# Binder edits against a Flavobacteriaceae winged helix-turn-helix regulator

The target is a winged helix-turn-helix transcriptional regulator from Flavobacteriaceae.

Target sequence: MRYTYKNPENCPVTKIMSVVGGKWKFIILYIIRNSPKRFGQINQFIPSISNKVLTEQLRELEDDKIIQRRVLTDRIPVNVEYSLSAKGKQLVPLIELMGQLGENIS

Starting minibinder: SKDDEFVDKVAKVLEKFSPKFLRQILKVLVPLFKDGMKKAIEIASDDDDDDEEDKKKKKKFLKKIMKFMRIIKKIMIKIIKILKNS

In silico complex, binder last:
Amino acid sequence: MRYTYKNPENCPVTKIMSVVGGKWKFIILYIIRNSPKRFGQINQFIPSISNKVLTEQLRELEDDKIIQRRVLTDRIPVNVEYSLSAKGKQLVPLIELMGQLGENIS
Amino acid sequence: SKDDEFVDKVAKVLEKFSPKFLRQILKVLVPLFKDGMKKAIEIASDDDDDDEEDKKKKKKFLKKIMKFMRIIKKIMIKIIKILKNS
């Protein structure tokens, strides 16, 4: 168990794929492919992304209906989670293939 | 083949996405394919002094990378066709 995420740069996606502005959407989709994540959790996987850029990328993905934003109001503090929409889930086989190649060539 | 079935399924999914998003995917796939080629060349040119077990592992790994690259290339071709028809 990892009780503390001490080195976000050890995220497989960040290490394997050099981070260039035009690829943030794929990295975000890879991070959330299996489970919902909060903004801070996504940010921890991509330490080089600014909060402004991450916000913009999440908004664009939501506007394109690739991800969905869920507000959880039944607990304190209120949680906001991002997950793949039904449309976005159809990309998982491609996302995983790209991640697998990236891992093998880094 | 199973790989061709996979490519066709992915291509059908990709038809549902905007040209803008497809171009963003292509911007990730092209450098990924180039990096895969670079890695494959690196492995193929490695020292032959490795023992038999290491040579077997390298050959297996190279086959795996080449398979991923073939699939990625076919998907890139499908995306280009979708973009030409849009």

Every structure and outcome here comes from computation, not from measurement.

## Binder helix 2 and the surface around target M98

What does L29A, in helix 2 of the starting binder, do?

Result: The edit is predicted to be neutral, so the starting design remains the incumbent, the best so far and the basis of the next variant. Leucine rests against target M98, which alanine hardly reaches. New contacts may compensate: binder F21, M69 and I72 meet target L29, L101 and M98, respectively.

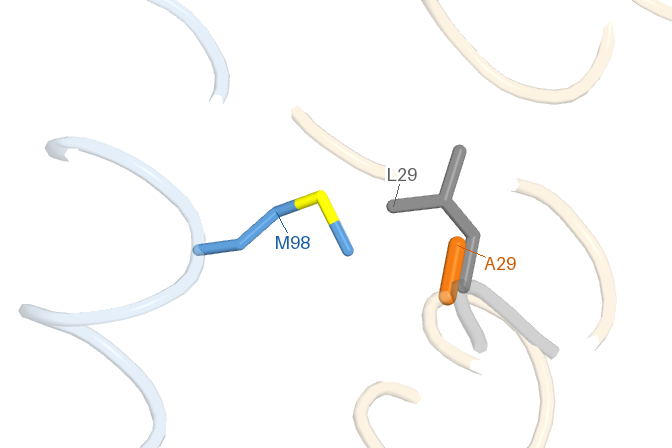
L29A beside target M98, with the old side chain gray, the new one orange and target residues blue. Throughout, dashed lines are the polar contacts of just the one model drawn; the text counts only contacts that most of the models share.

How does G36K, further along helix 2, fare?

Result: Computed binding goes down sharply. Glycine only grazes target I105, whereas lysine lies against target L101 and I105 and hydrogen-bonds to the L101 backbone. Despite the added contacts, a long, charged side chain probably fits poorly against this nonpolar patch.

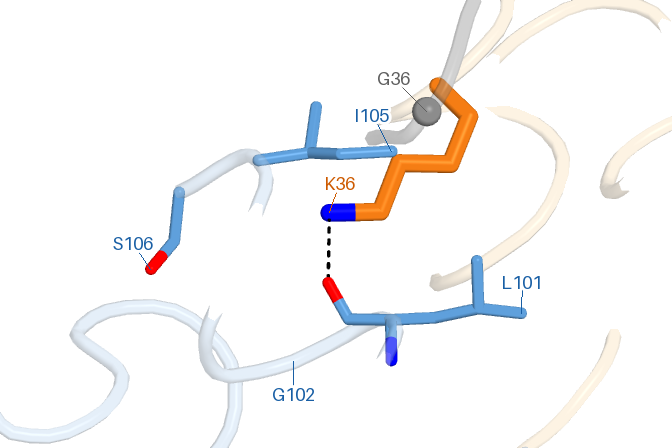
G36K with target L101, G102, I105 and S106.

What follows from V28F in the same helix?

Result: This edit is expected to reduce affinity. Phenylalanine keeps valine's contacts with target F26 and M98 and adds target K23, but binder K16 loses its hydrogen bond to target Q90. The larger ring may shift how the binder sits.

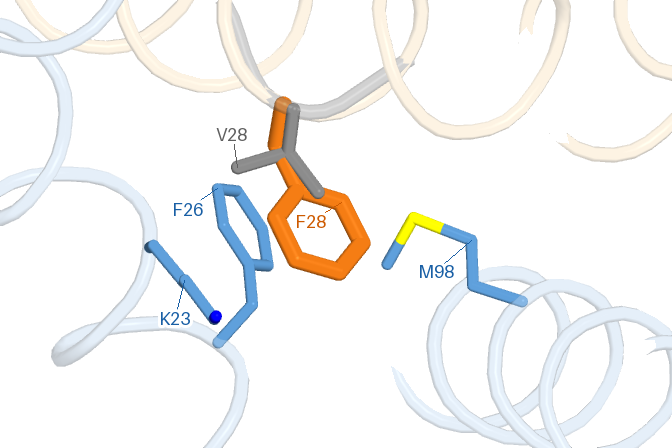
V28F with target K23, F26 and M98, the old binder overlaid on the new pose.

What happens with an aromatic ring one position along, in L29Y?

Result: The predicted effect is strongly negative. Tyrosine extends leucine's contact with target M98 to L94 and L97, and hydrogen-bonds to the target L94 backbone. Since alanine is tolerated here, the rigid bulk of the ring is a plausible cause.

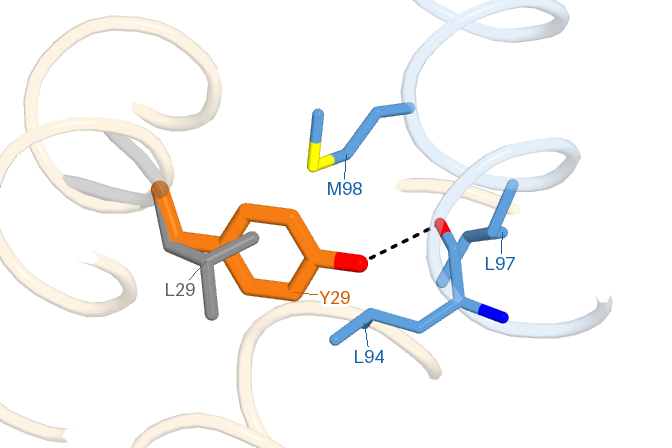
L29Y with target L94, L97 and M98, the old binder overlaid on the new pose.

Does exchanging isomers in helix 2, with L32I, matter?

Result: It is predicted to impair binding severely. Isoleucine retains target M98 and L101 and adds target I16, while binder M69 gains target L101. However, binder I71 and I75 lose target L97 and L94, respectively. Branching closer to the backbone may disturb how helices 2 and 3 settle together on the target.

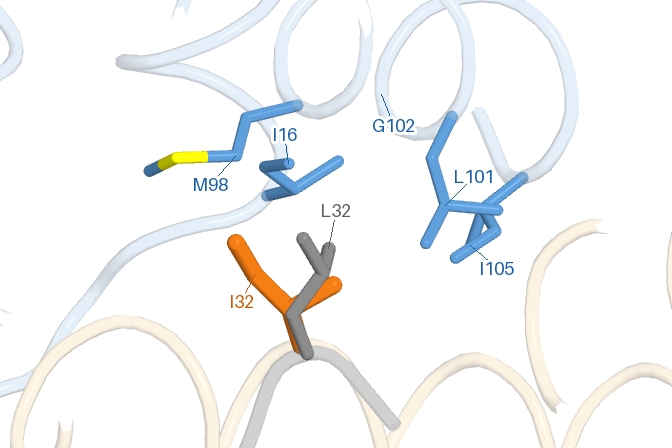
L32I among target I16, M98, L101, G102 and I105.

## The target's C-terminal end

What is the effect of F68K, in binder helix 3?

Result: Computed binding goes up, and this variant becomes the incumbent. Lysine preserves phenylalanine's contacts with target L97, Q100 and L101 and adds a hydrogen bond to target N104. Its hydrocarbon stem and polar tip appear to suit this mixed surface. Elsewhere, binder F21 gains target K25 and L29, and binder I65 reaches target N104.

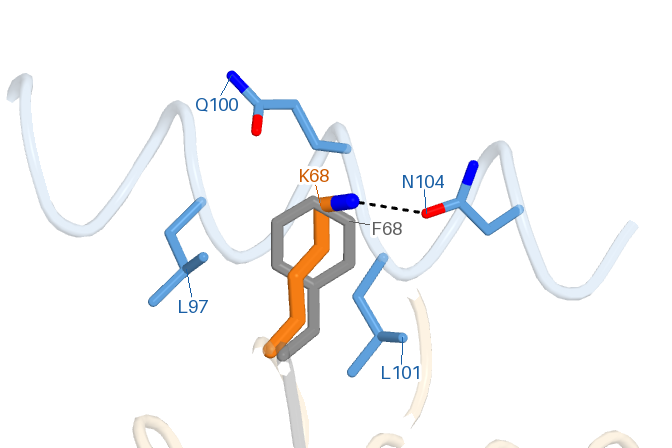
F68K with target L97, Q100, L101 and N104.

With F68K carried forward, what does the charge reversal K39E in helix 2 do?

Result: It is expected to reduce affinity greatly. Lysine leans on target I105, whereas glutamate only brushes target N104. Binder I65 also loses its contact with N104, and binder K68 its hydrogen bond, suggesting that the edit loosens this whole end of the interface.

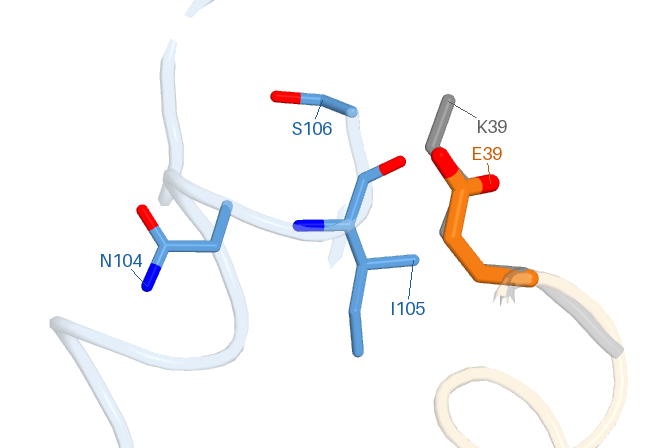
K39E near target N104, I105 and S106.

## The junction of binder helices 1 and 2

How does K16S, at the end of helix 1, compare with the incumbent?

Result: Computed binding stays about level, and the edit is not kept. Lysine's hydrogen bond to target Q90 gives way to one between the serine's backbone and target K87, possibly an even trade.

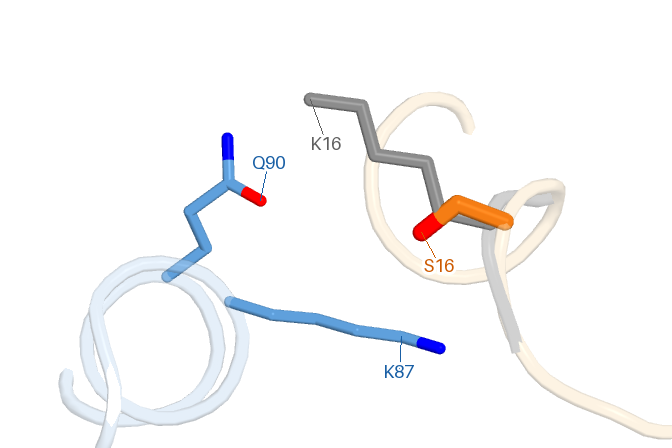
K16S with target K87 and Q90.

What about F17E, in the adjoining loop?

Result: The edit is predicted to be highly deleterious. Phenylalanine nestles against target I66, K87 and L91, while glutamate offers only a salt bridge to K87. The hydrogen bond from binder K16 to target Q90 disappears, as does the contact of binder F21 with target L29. A charge pair apparently cannot replace this hydrophobic anchor.

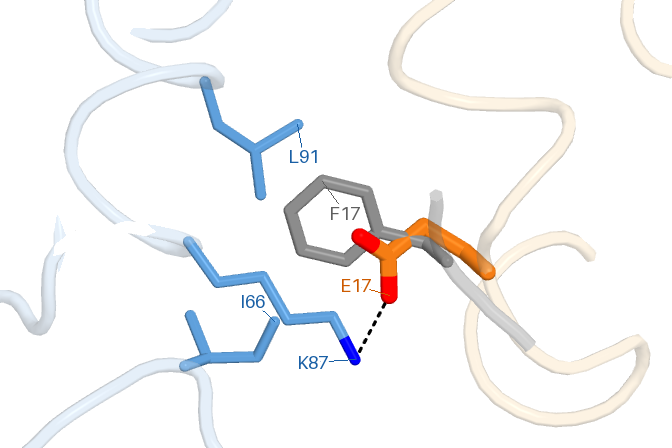
F17E with target I66, K87 and L91.

## Contacts across the three binder helices

What does the charge reversal D35R in helix 2 do?

Result: It is predicted to improve binding, and joins F68K in the new incumbent. Aspartate only skims target I16 and I105. Arginine hydrogen-bonds to the backbone of target S18 and lies against target V19, so its reach and hydrogen-bond donors probably help. Binder L32 gains target V20, binder I65 trades target N104 for I105, and binder F21 loses target K25.

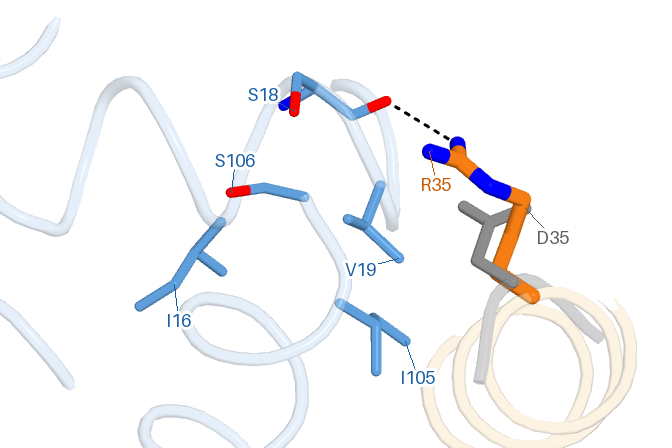
D35R with target I16, S18, V19, I105 and S106.

Does V13L, in helix 1, change anything?

Result: The predicted effect is negligible, and valine stays. Both side chains contact target Q90, so the extra carbon finds no new partner. The backbone of binder K16 gains a hydrogen bond to target K87, while binder I75 loses target L94.

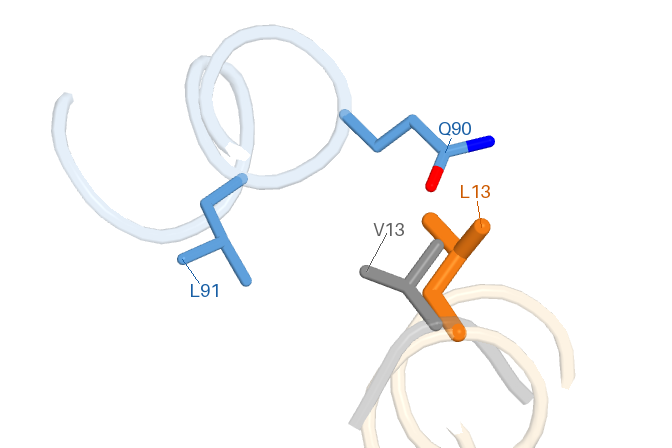
V13L beside target Q90 and L91.

How does I72V, in helix 3, fare?

Result: Computed binding is essentially unchanged, and the incumbent stands. Isoleucine sits against target L97, whereas valine makes only glancing contact with target L97 and L101. Binder K68 and I71 also cover L97, which may make the loss affordable.

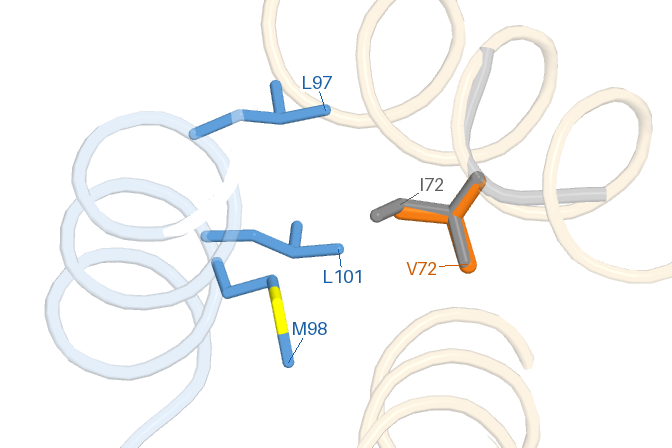
I72V with target L97, M98 and L101.

What comes of replacing an amide with a hydrocarbon in helix 2, through Q24L?

Result: The edit is predicted to be neutral and is set aside. Either residue lies against target K25, which suggests that this contact does not depend on the amide.

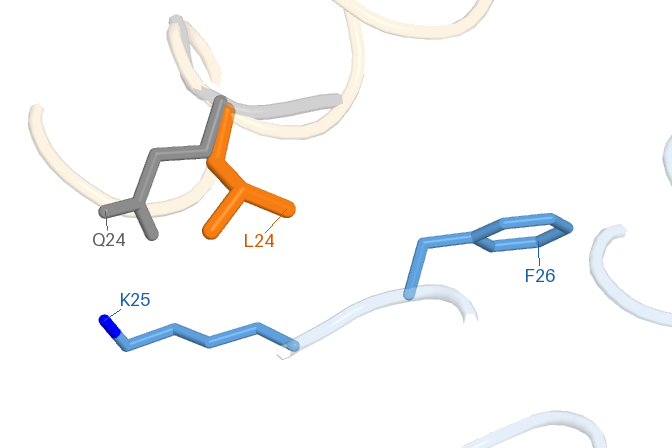
Q24L beside target K25 and F26.

## Binder helix 2 opposite target M98 and K23

What does a small polar side chain do in L29S?

Result: Expected affinity hardly moves, and leucine stays. Serine largely gives up target M98, but binder I25 and I72 now contact it, perhaps compensating. Binder R35 switches its hydrogen bond from the backbone of target S18 to that of target I105.

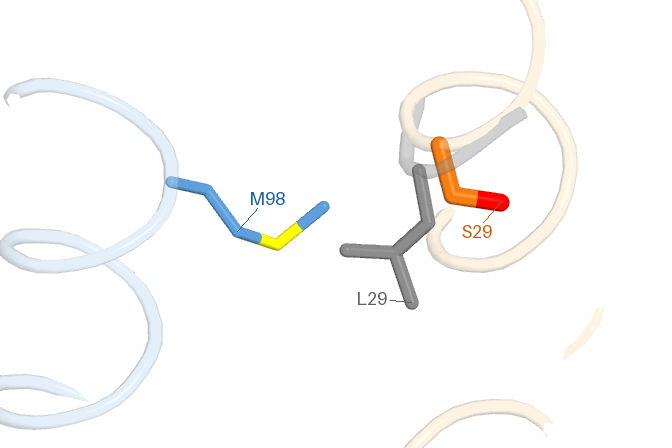
L29S beside target M98.

And a long, flexible one, in L29M?

Result: The predicted effect is neutral, leaving the incumbent in place. Methionine keeps leucine's contact with target M98 and also reaches target L94, with no evident benefit.

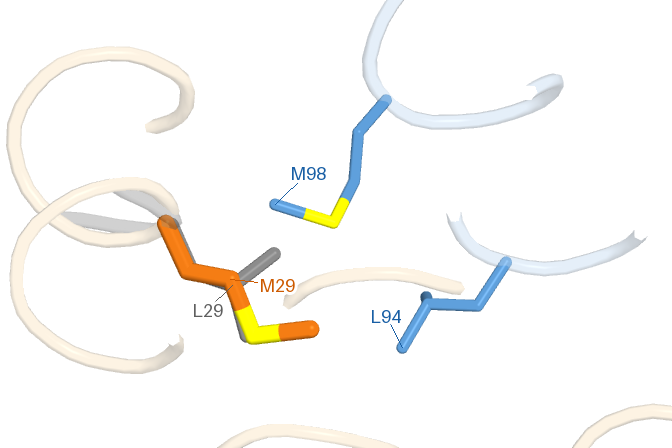
L29M with target L94 and M98.

How does K27R, which preserves the charge, compare?

Result: Computed binding holds steady, and lysine is retained. Both residues have only marginal contact with target K23, so the position probably contributes little.

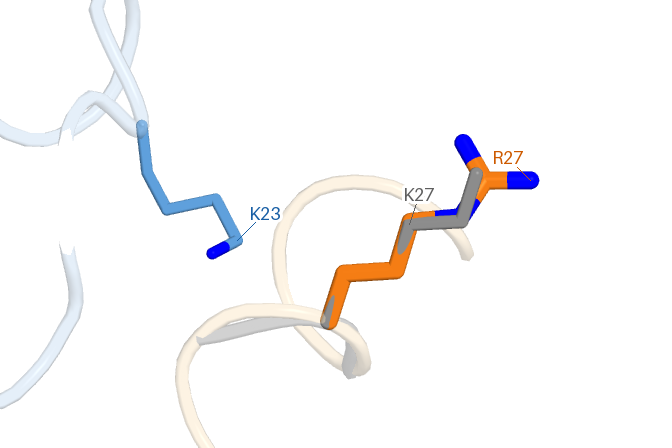
K27R near target K23.

What does L29Y do now that the binder carries F68K and D35R?

Result: It is again predicted to impair binding severely. Where leucine contacts target M98, tyrosine presses against target L94 and M98 and hydrogen-bonds to both backbones. Binder F21 and I25 gain target F26, and I25 also gains target L94. In helix 1, however, binder F6 loses target L97, and binder V10 and L14 lose target L94. As alanine, serine and methionine are all tolerated, the bulky ring probably crowds the site, here displacing helix 1.

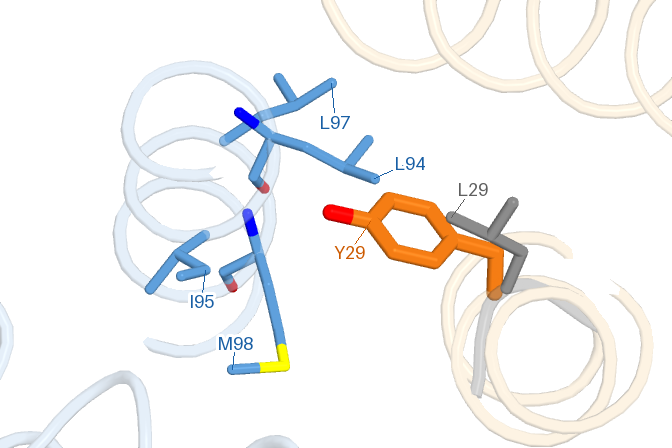
L29Y with target L94, I95, L97 and M98.

## The interface as a whole

The best design carries F68K and D35R, and its computed binding is far above that of the start, with a confidently predicted interface.

Final sequence: SKDDEFVDKVAKVLEKFSPKFLRQILKVLVPLFKRGMKKAIEIASDDDDDDEEDKKKKKKFLKKIMKKMRIIKKIMIKIIKILKNS

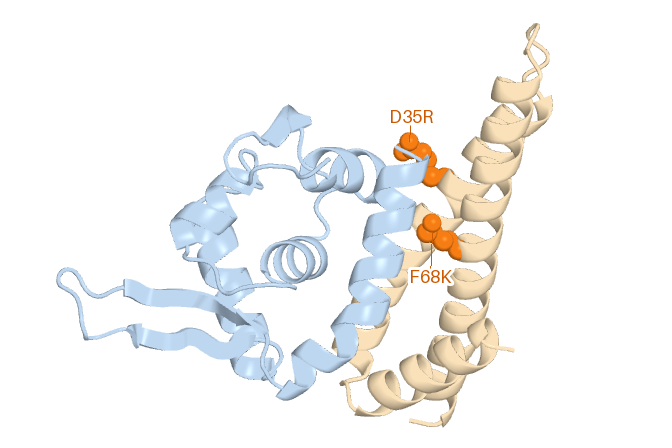
The final complex, with the target pale blue, the binder pale orange and the side chains from D35R and F68K as orange spheres.

The predictions favor a hydrophobic center bordered by long side chains that can donate hydrogen bonds. Binder F17 and F21 cover target I66 and L91, while binder V28 and L32 meet target V20 and M98. Binder F6, V10, L14, I71 and I75 line the target's P93, L94 and L97, though no edit tests them directly. Among the residues compared, the preferred ones are phenylalanine at binder position 17, compact valine at 28, leucine at 32 and glycine at 36.

Around that center, the predictions favor binder K68 reaching target N104, binder R35 reaching target S18 and V19, and binder K39 against target I105. Binder positions 13, 16, 24, 27 and 72 tolerate the edits tried, and 29 accepts small or flexible residues. The predictions argue against aromatic rings at 28 or 29, isoleucine at 32, lysine at 36 and acidic residues at 17, 35 or 39, even where these bring new contacts of their own.